# Editing a minibinder against FlgN

The target is flagellar protein FlgN from a Deltaproteobacteria bacterium.

Target sequence: MQQLIGLLERKNLCFRSFNKLCQDFLDDIAKGEAGNLEVFQKRRKGLISVLEQLEFEVSNFLNGMVPDAEIPREVRTKVDLLLREKDSIVKSILDLDLQILAYIDRMKDETIQKLQSLQSGRRTVGAYRSPMDTVEAAEGTKILDHEA

Starting binder sequence: RRRRRRRRRRARKARKEAKAALKELEEAYEESDEEDDDDEDEKEESKDLIKVIKDIIFLFLATKKVLFGDNDDRLYEFFEPDQ

Predicted structure:
């Protein structure tokens, strides 16, 4: 049982680091720094990889458990606390990820506009023809703006 | 639990938005590849940035699996303190 508790504690340490990465990225953006997207990508990818490995190790531990094993109350309480902590951190990460995605979406729009402006003399008026393009242009919805 | 359903609904909405952004980026990248012009250095910088943005959005899509954990239901089943 101590092996499982250790795995869950390491998972929560990784979730706390994940949350901090998201907060630090948003703090850098608030300071007017462009945020280093490559560093953010690499660190986020590394944390996801570690969490996937820890999840695999938890699965292996659970697969080796005997059905109807008697589990002490202290272990049950500790596991419950670790799961509750994880849920709290995940809620925070989801909120931070929404803000980061909104920033990434603005960068996407700016980059696409820059490419289009570099092509403006060549593209002629014909780029706006498809019935699908007409539907998408009419929507123009970034859903976050309507929810605020 | 209701809290898990709310977190899953928020994750589905974010995933839908991320997939739409990826589609937009792919279309812009493909269109830019078709033209030859004198602004190639600025165009190449923008294409490189698109690649990084695509990778980040792809990581957002991959995040769901680690945030919600494949084993959470099993852990609650084995270790529920009240039952």
């Amino acid at each position: 049982m101590q092996q499982l508790i250790g795995l869950l504690e390491r998972k929560n340490l990784c979730f706390r680091s994940f949350n901090k990465l998201c907060q630090d990225f948003l703090d850098d953006i608030a300071k007017g720094e462009a945020g280093n997207l490559e560093v953010f990508q690499k660190r986020r990818k590394g944390l996801i990889s570690v969490l996937e490995q820890l999840e695999f190790e938890v699965s292996n531990f659970l697969n080796g458990m005997v059905p109807d094993a008697e589990i002490p109350r202290e272990v049950r309480t500790k596991v419950d606390l670790l799961l509750r902590e994880k849920d709290s951190i995940v809620k925070s990460i989801l909120d931070l990820d929404l803000q980061i995605l909104a920033y990434i979406d603005r960068m996407k729009d700016e980059t696409i506009q820059k490419l289009q402006s570099l092509q403006s003399g060549r593209r002629t008026v014909g780029a706006y023809r498809s019935p699908m393009d007409t539907v998408e242009a009419a929507e123009g919805t970034k859903i976050l703006d309507h929810e605020a | 639990r209701r809290r898990r359903r709310r977190r899953r609904r928020r994750a589905r909405k974010a995933r839908k938005e991320a997939k739409a952004a990826l589609k937009e980026l792919e279309e812009a990248y493909e269109e830019s590849d078709e033209e030859d012009d004198d602004d190639e250095d600025e165009k190449e910088e923008s294409k490189d940035l698109i690649k990084v943005i695509k990778d980040i959005i792809f990581l957002f899509l991959a995040t769901k699996k680690v945030l919600f954990g494949d084993n959470d239901d099993r852990l609650y089943e084995f270790f529920e303190p009240d039952q």

All structures and effects described here come from computation, and none was measured in an experiment.

## R10->H / K23->W

How does the starting design respond to R10->H / K23->W in its first helix?

Result: The pair is predicted to be harmless, and the starting design remains the current lead. The binder's R10 forms a salt bridge with target D95, whereas histidine only grazes target L98. Position 23 makes no lasting contact as either residue. A new bridge from binder D37 to target R122 may offset the lost one.

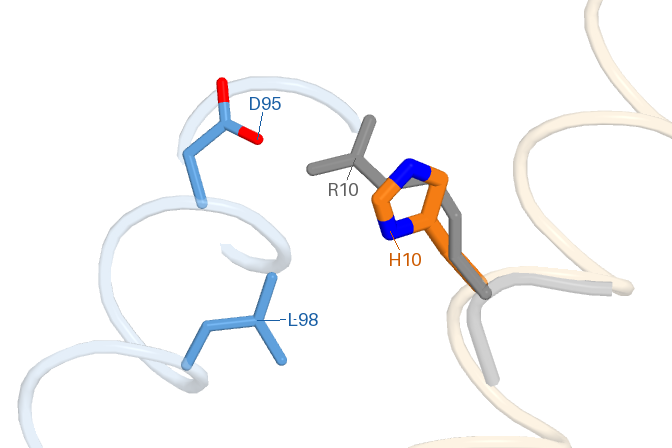
R10->H near target D95 and L98, with the old side chain gray, the new one orange and target residues blue. Only one of the repeated predictions is pictured each time, with dashes for its possible hydrogen bonds; the text goes by what most predictions agree on, which may be fewer bonds.

## A21->I

What does A21->I, also in the first helix, do?

Result: Predicted affinity increases, and this mutant becomes the current lead. Alanine touches only target K108, while isoleucine reaches D105 too. The larger hydrophobic side chain probably fills space against the carbon portions of these charged residues, although binder I53 and I56 each give up a contact.

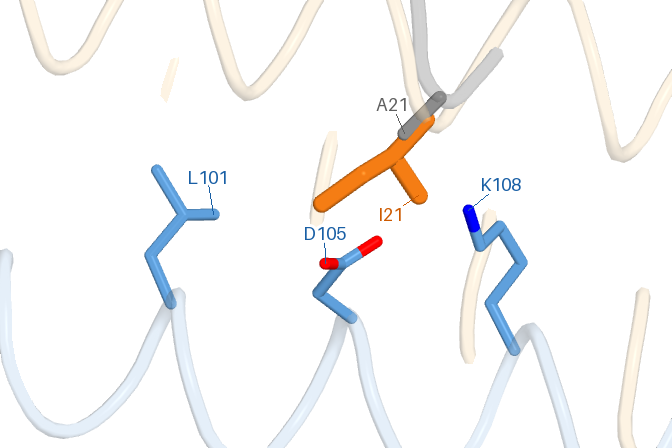
A21->I with target L101, D105 and K108.

## E80->V

Does E80->V, in the binder's tail, matter?

Result: Predicted affinity holds steady, so the edit is left behind. Binder E80 makes a backbone hydrogen bond to target R76. Valine instead rests against target D80, and binder F79 takes over the bond to R76. A backbone bond needs no particular side chain, which may explain the tolerance.

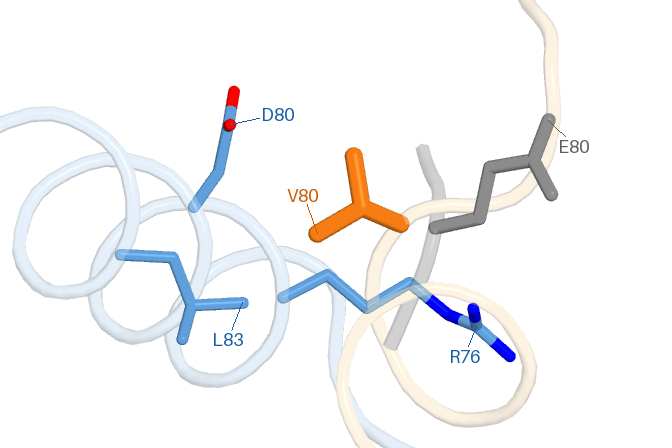
E80->V with target R76, D80 and L83.

## G69->D / D73->R

What follows from G69->D / D73->R, in the loop before the third helix and in that helix?

Result: This mutant outperforms the current lead in silico and replaces it. Glycine hardly touches the target, but aspartate forms a salt bridge with target K11 and lies against E55, despite their like charges. Position 73 has no stable contact before or after. The bridge is a plausible contributor, but neither edit is tested alone.

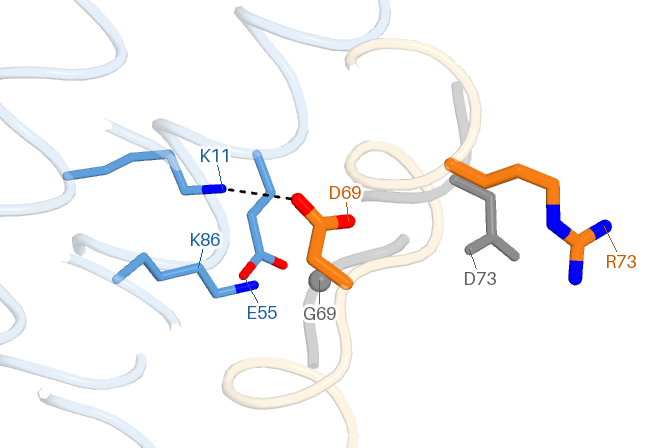
G69->D / D73->R with target K11, E55 and K86.

## L59->R / F78->L

How does the binder fare with L59->R in its second helix and F78->L in its third?

Result: It is predicted to bind worse. Binder L59 lies against target Q41, R44, K45 and I48; arginine keeps only R44 and K45 and brings positive charge to an already positive patch. At binder position 78, leucine loses phenylalanine's contact with target M65 and its backbone bond to target R76. Either change could be responsible.

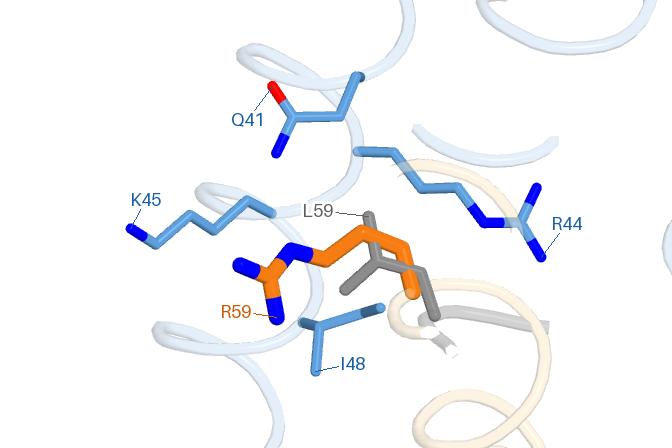
L59->R with target Q41, R44, K45 and I48.

## E42->M

What is the effect of E42->M in the second helix?

Result: The edit is predicted to be harmless, and the current lead stands. Glutamate and methionine both lean on target L118, so this contact appears not to depend on charge.

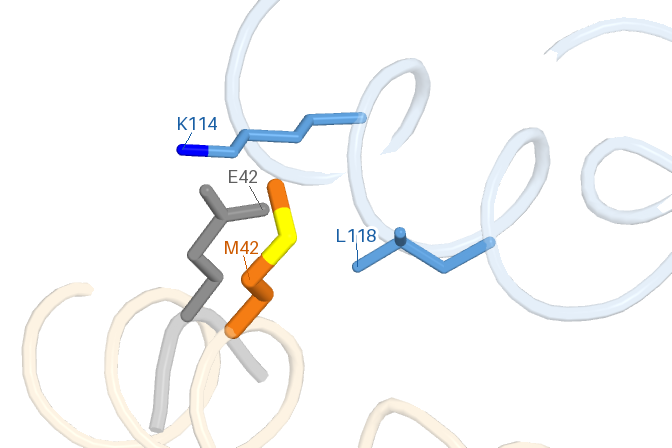
E42->M with target K114 and L118.

## R7->K / L67->R

What happens with R7->K in the first helix and L67->R in the second?

Result: Predicted affinity decreases sharply. Binder L67 nestles among target F15, V90, I93 and L94, whereas arginine retains only V90 and the backbone bond to K86. Lysine at position 7 largely loses arginine's contacts with target D87, K91 and L94. Placing a charge in a hydrophobic pocket is a likely cost, though the two effects cannot be separated.

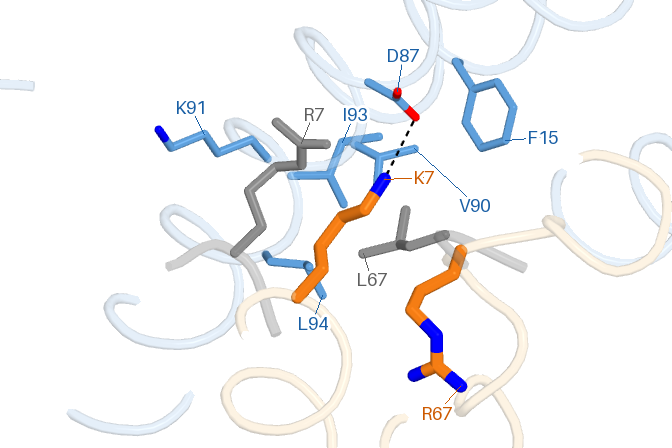
R7->K / L67->R with target F15, D87, V90, K91, I93 and L94.

## I21->K

How does I21->K, in the first helix, compare with the current lead?

Result: It underperforms in silico. Isoleucine sits against target D105 and K108, but lysine makes no persistent contact, even with an aspartate available as a partner. Binder R7 also loses its packing along the same helix. Together with the alanine comparison, this suggests that position 21 benefits from hydrophobic bulk.

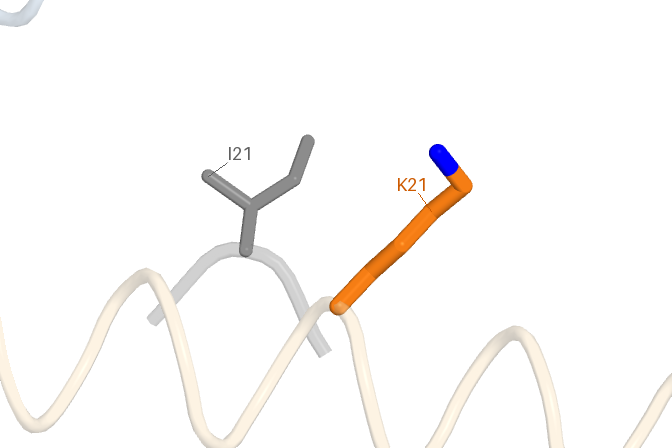
I21->K, with the old binder laid onto the new pose and no target residue close enough to be drawn.

## R10->Q / D69->S

What comes of R10->Q / D69->S, in the first helix and the loop after the second?

Result: The mutant is predicted to bind about as well as the current lead and is not kept. Glutamine replaces the salt bridge to target D95 with a hydrogen bond and stays against L98. Serine loses the bridge to target K11, but hydrogen-bonds to E55 and removes the like-charge pairing there. Neither bridge seems essential when other polar contacts take its place.

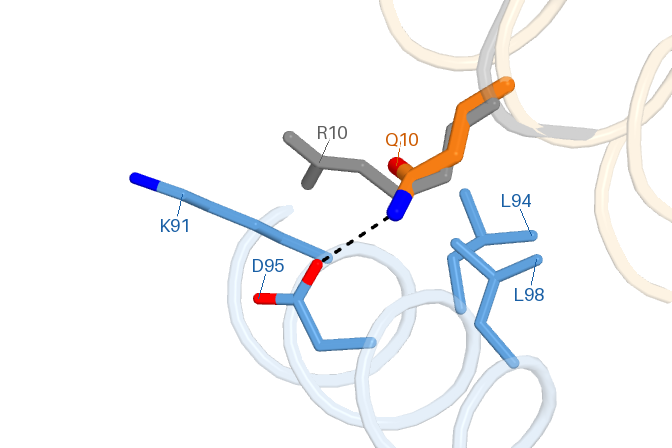
R10->Q with target K91, L94, D95 and L98.

## N71->F / F79->H

How do N71->F in the third helix and F79->H in the tail affect the binder?

Result: Together they are predicted to be harmful. Binder F79 occupies a hydrophobic cluster of target M1, L4, M65, I71, V75 and V79, which the more polar histidine leaves for target R76. At binder position 71, phenylalanine still touches target S59 and L62 but cannot make asparagine's hydrogen bond to the E55 backbone. The vacated cluster is the likelier cause, though this is not isolated.

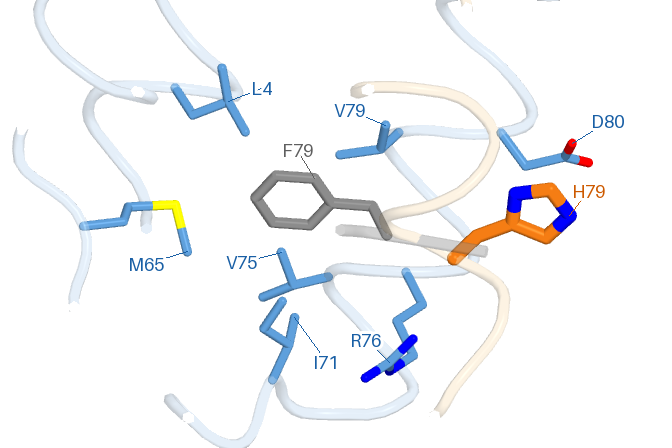
F79->H with target L4, M65, I71, V75, R76, V79 and D80.

## V66->N / D69->Y

What does V66->N / D69->Y do at the end of the second helix and the adjoining loop?

Result: The mutant is predicted to bind far worse. Valine lies against target L51 and E55, while asparagine shifts to a hydrogen bond with E52. Tyrosine gives up the bridge to target K11 and finds no regular partner. Since the mutant with serine at 69 tolerates losing that bridge, lost hydrophobic packing at 66 or poorly accommodated bulk at 69 may matter more.

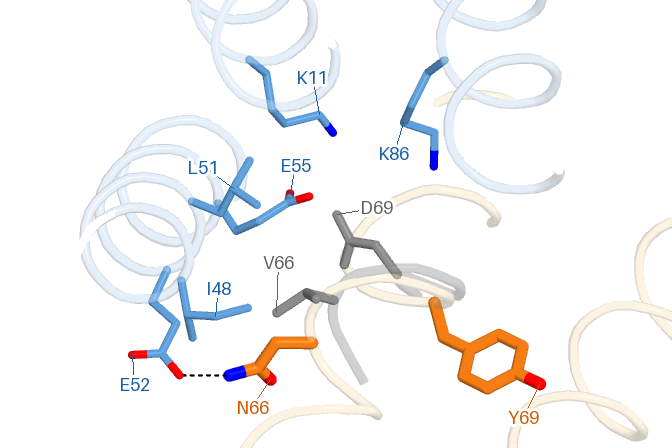
V66->N / D69->Y with target K11, I48, L51, E52, E55 and K86.

## R74->Y

Does R74->Y in the third helix make a difference?

Result: In silico it performs on a par with the current lead, which stays. Arginine touches target L62 and hydrogen-bonds to N63, whereas tyrosine only brushes L62. Those contacts may count for little, or a new hydrogen bond from binder Y76 to the backbone of target L83 may compensate.

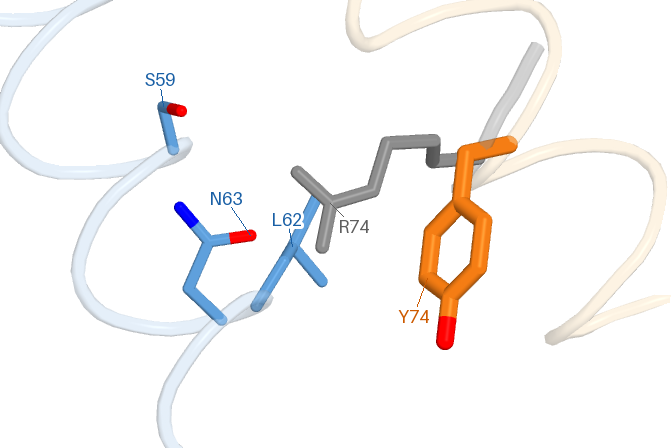
R74->Y with target S59, L62 and N63.

## R10->H / E42->W

How does R10->H / E42->W, spanning the first two helices, turn out?

Result: Predicted affinity decreases greatly. Histidine remains against target D95 and L98 without the salt bridge, and tryptophan touches target L118 as glutamate does. Binder S32, K43 and I56 lose contacts with target L115, L118 and F40, respectively. Histidine is tolerated in an earlier background, so tryptophan's bulk is a suspect, but the contacts do not fully explain so large a drop.

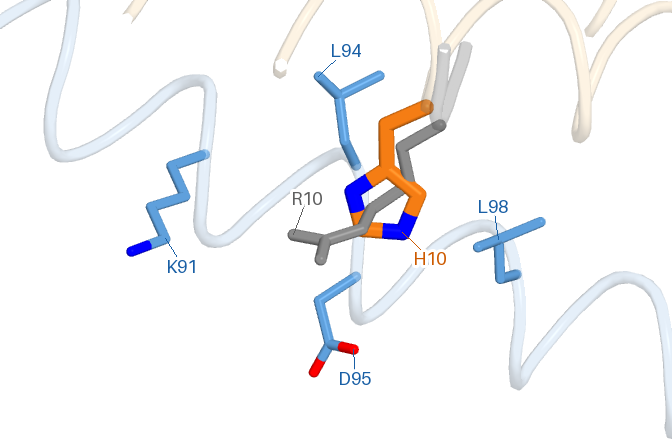
R10->H with target K91, L94, D95 and L98.

## L25->W / L75->I

What is the outcome of L25->W in the first helix and L75->I in the third?

Result: This mutant underperforms in silico by a wide margin. Tryptophan keeps leucine's contact with target K108 and adds I112, yet binder R7 and R10 lose contacts farther along the helix, including the bridge to target D95. Isoleucine at 75 keeps target L8, L62 and L83 but loses L4. The large ring may displace the first helix, or the altered branching at 75 may fit less well.

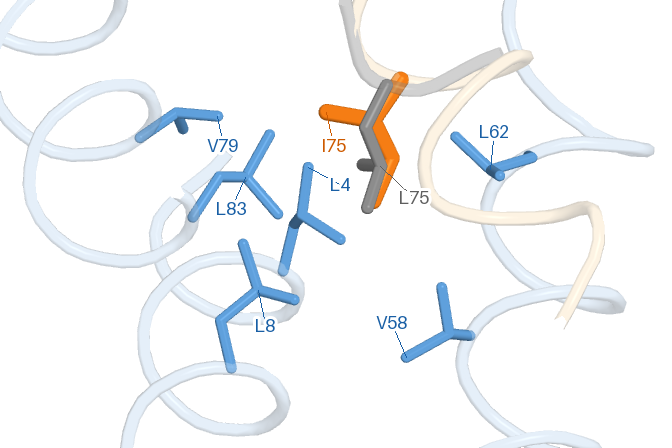
L75->I with target L4, L8, V58, L62, V79 and L83.

## E35->A / N71->T

What happens when E35->A, in the first loop, accompanies N71->T in the third helix?

Result: Predicted affinity is essentially unchanged, and neither edit is retained. Alanine trades a salt bridge with target R122 for contact with Q119. Threonine stays against target V58 and S59 but loses L62 and the hydrogen bond to the E55 backbone. That bond appears dispensable, which strengthens the suspicion on F79->H in the earlier pair.

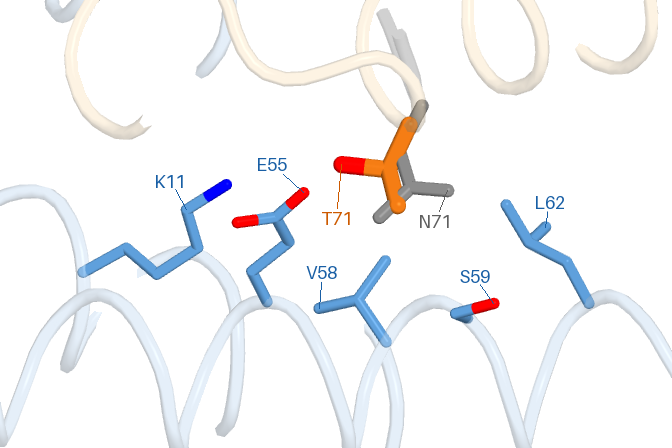
N71->T with target K11, E55, V58, S59 and L62.

## A14->V / F60->I

How does the binder respond to A14->V in the first helix and F60->I in the second?

Result: The pair is predicted to be helpful, giving a new current lead. Valine packs against target L98, which alanine only skims. Isoleucine keeps phenylalanine's contacts with target D97 and L101 but drops R44 and I100. Meanwhile, binder A18 reaches target L101, and binder I21 gains L101 and I104. The first helix may be settling closer, though neither edit can be credited alone.

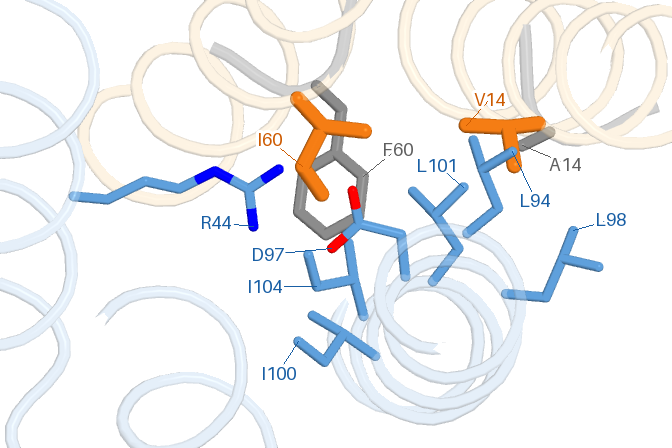
A14->V / F60->I with target R44, L94, D97, L98, I100, L101 and I104.

## K13->V

What does K13->V do in the first helix?

Result: It is predicted to be harmless but brings no gain, so the current lead is kept. Lysine's long chain rests on target L98, which the shorter valine scarcely reaches. Binder R7 regains contact with target L94, perhaps balancing the loss.

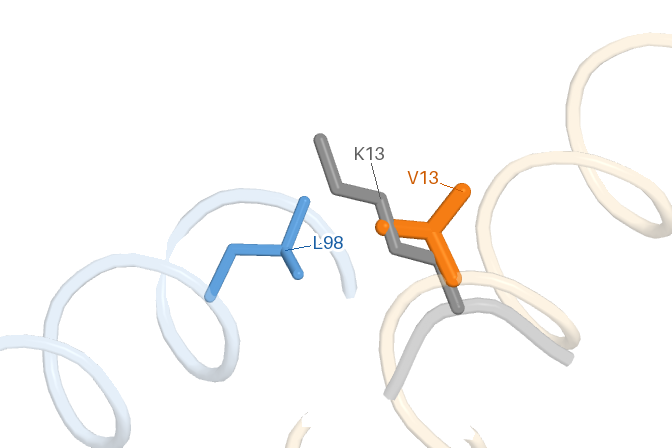
K13->V with target L98.

## The final design

The best design carries A14->V / A21->I / F60->I / G69->D / D73->R. It is predicted to bind far better than the starting design, with a confidently modelled interface.

Final binder sequence: RRRRRRRRRRARKVRKEAKAILKELEEAYEESDEEDDDDEDEKEESKDLIKVIKDIIFLILATKKVLFDDNDRRLYEFFEPDQ

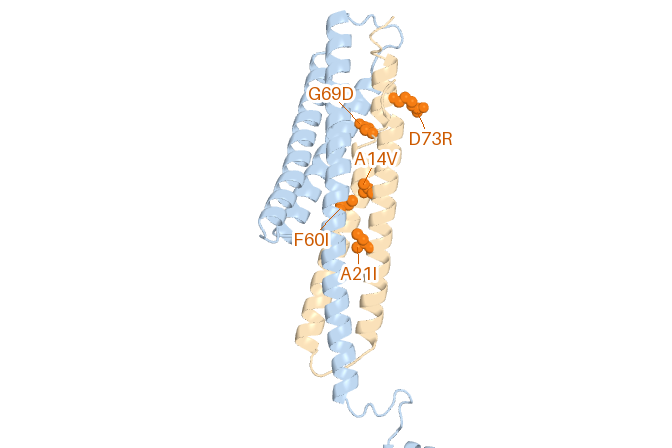
The final complex, with the target pale blue, the binder pale orange and side chains that differ from the start as orange spheres.

## What this target wants from a binder

The predictions favor medium-sized hydrophobic side chains along the target's L98 to K108 stretch. The clearest case is binder I21, against target L101, I104, D105 and K108, with further support for V14 and I60 as a pair.

They also favor keeping binder L59 by target I48, V66 by L51, L67 in the F15, V90, I93 and L94 pocket, L75 by L4, L62 and L83, and F79 in the cluster around M65. This evidence comes from paired edits, so each position's share is uncertain.

Among polar residues, binder D69 with R73 is favored, although a small hydrogen-bonding serine at 69 also appears acceptable. Binder positions 10, 13, 35, 71, 74 and 80 tolerate at least some substitutions, and 42 accepts methionine.

The predictions argue against lysine at binder position 21 and, less directly, against charged or polar replacements at 59, 66, 67 and 79. Large aromatic residues at 25, 42 and 69 also call for caution, since each appears in a mutant predicted to bind far worse.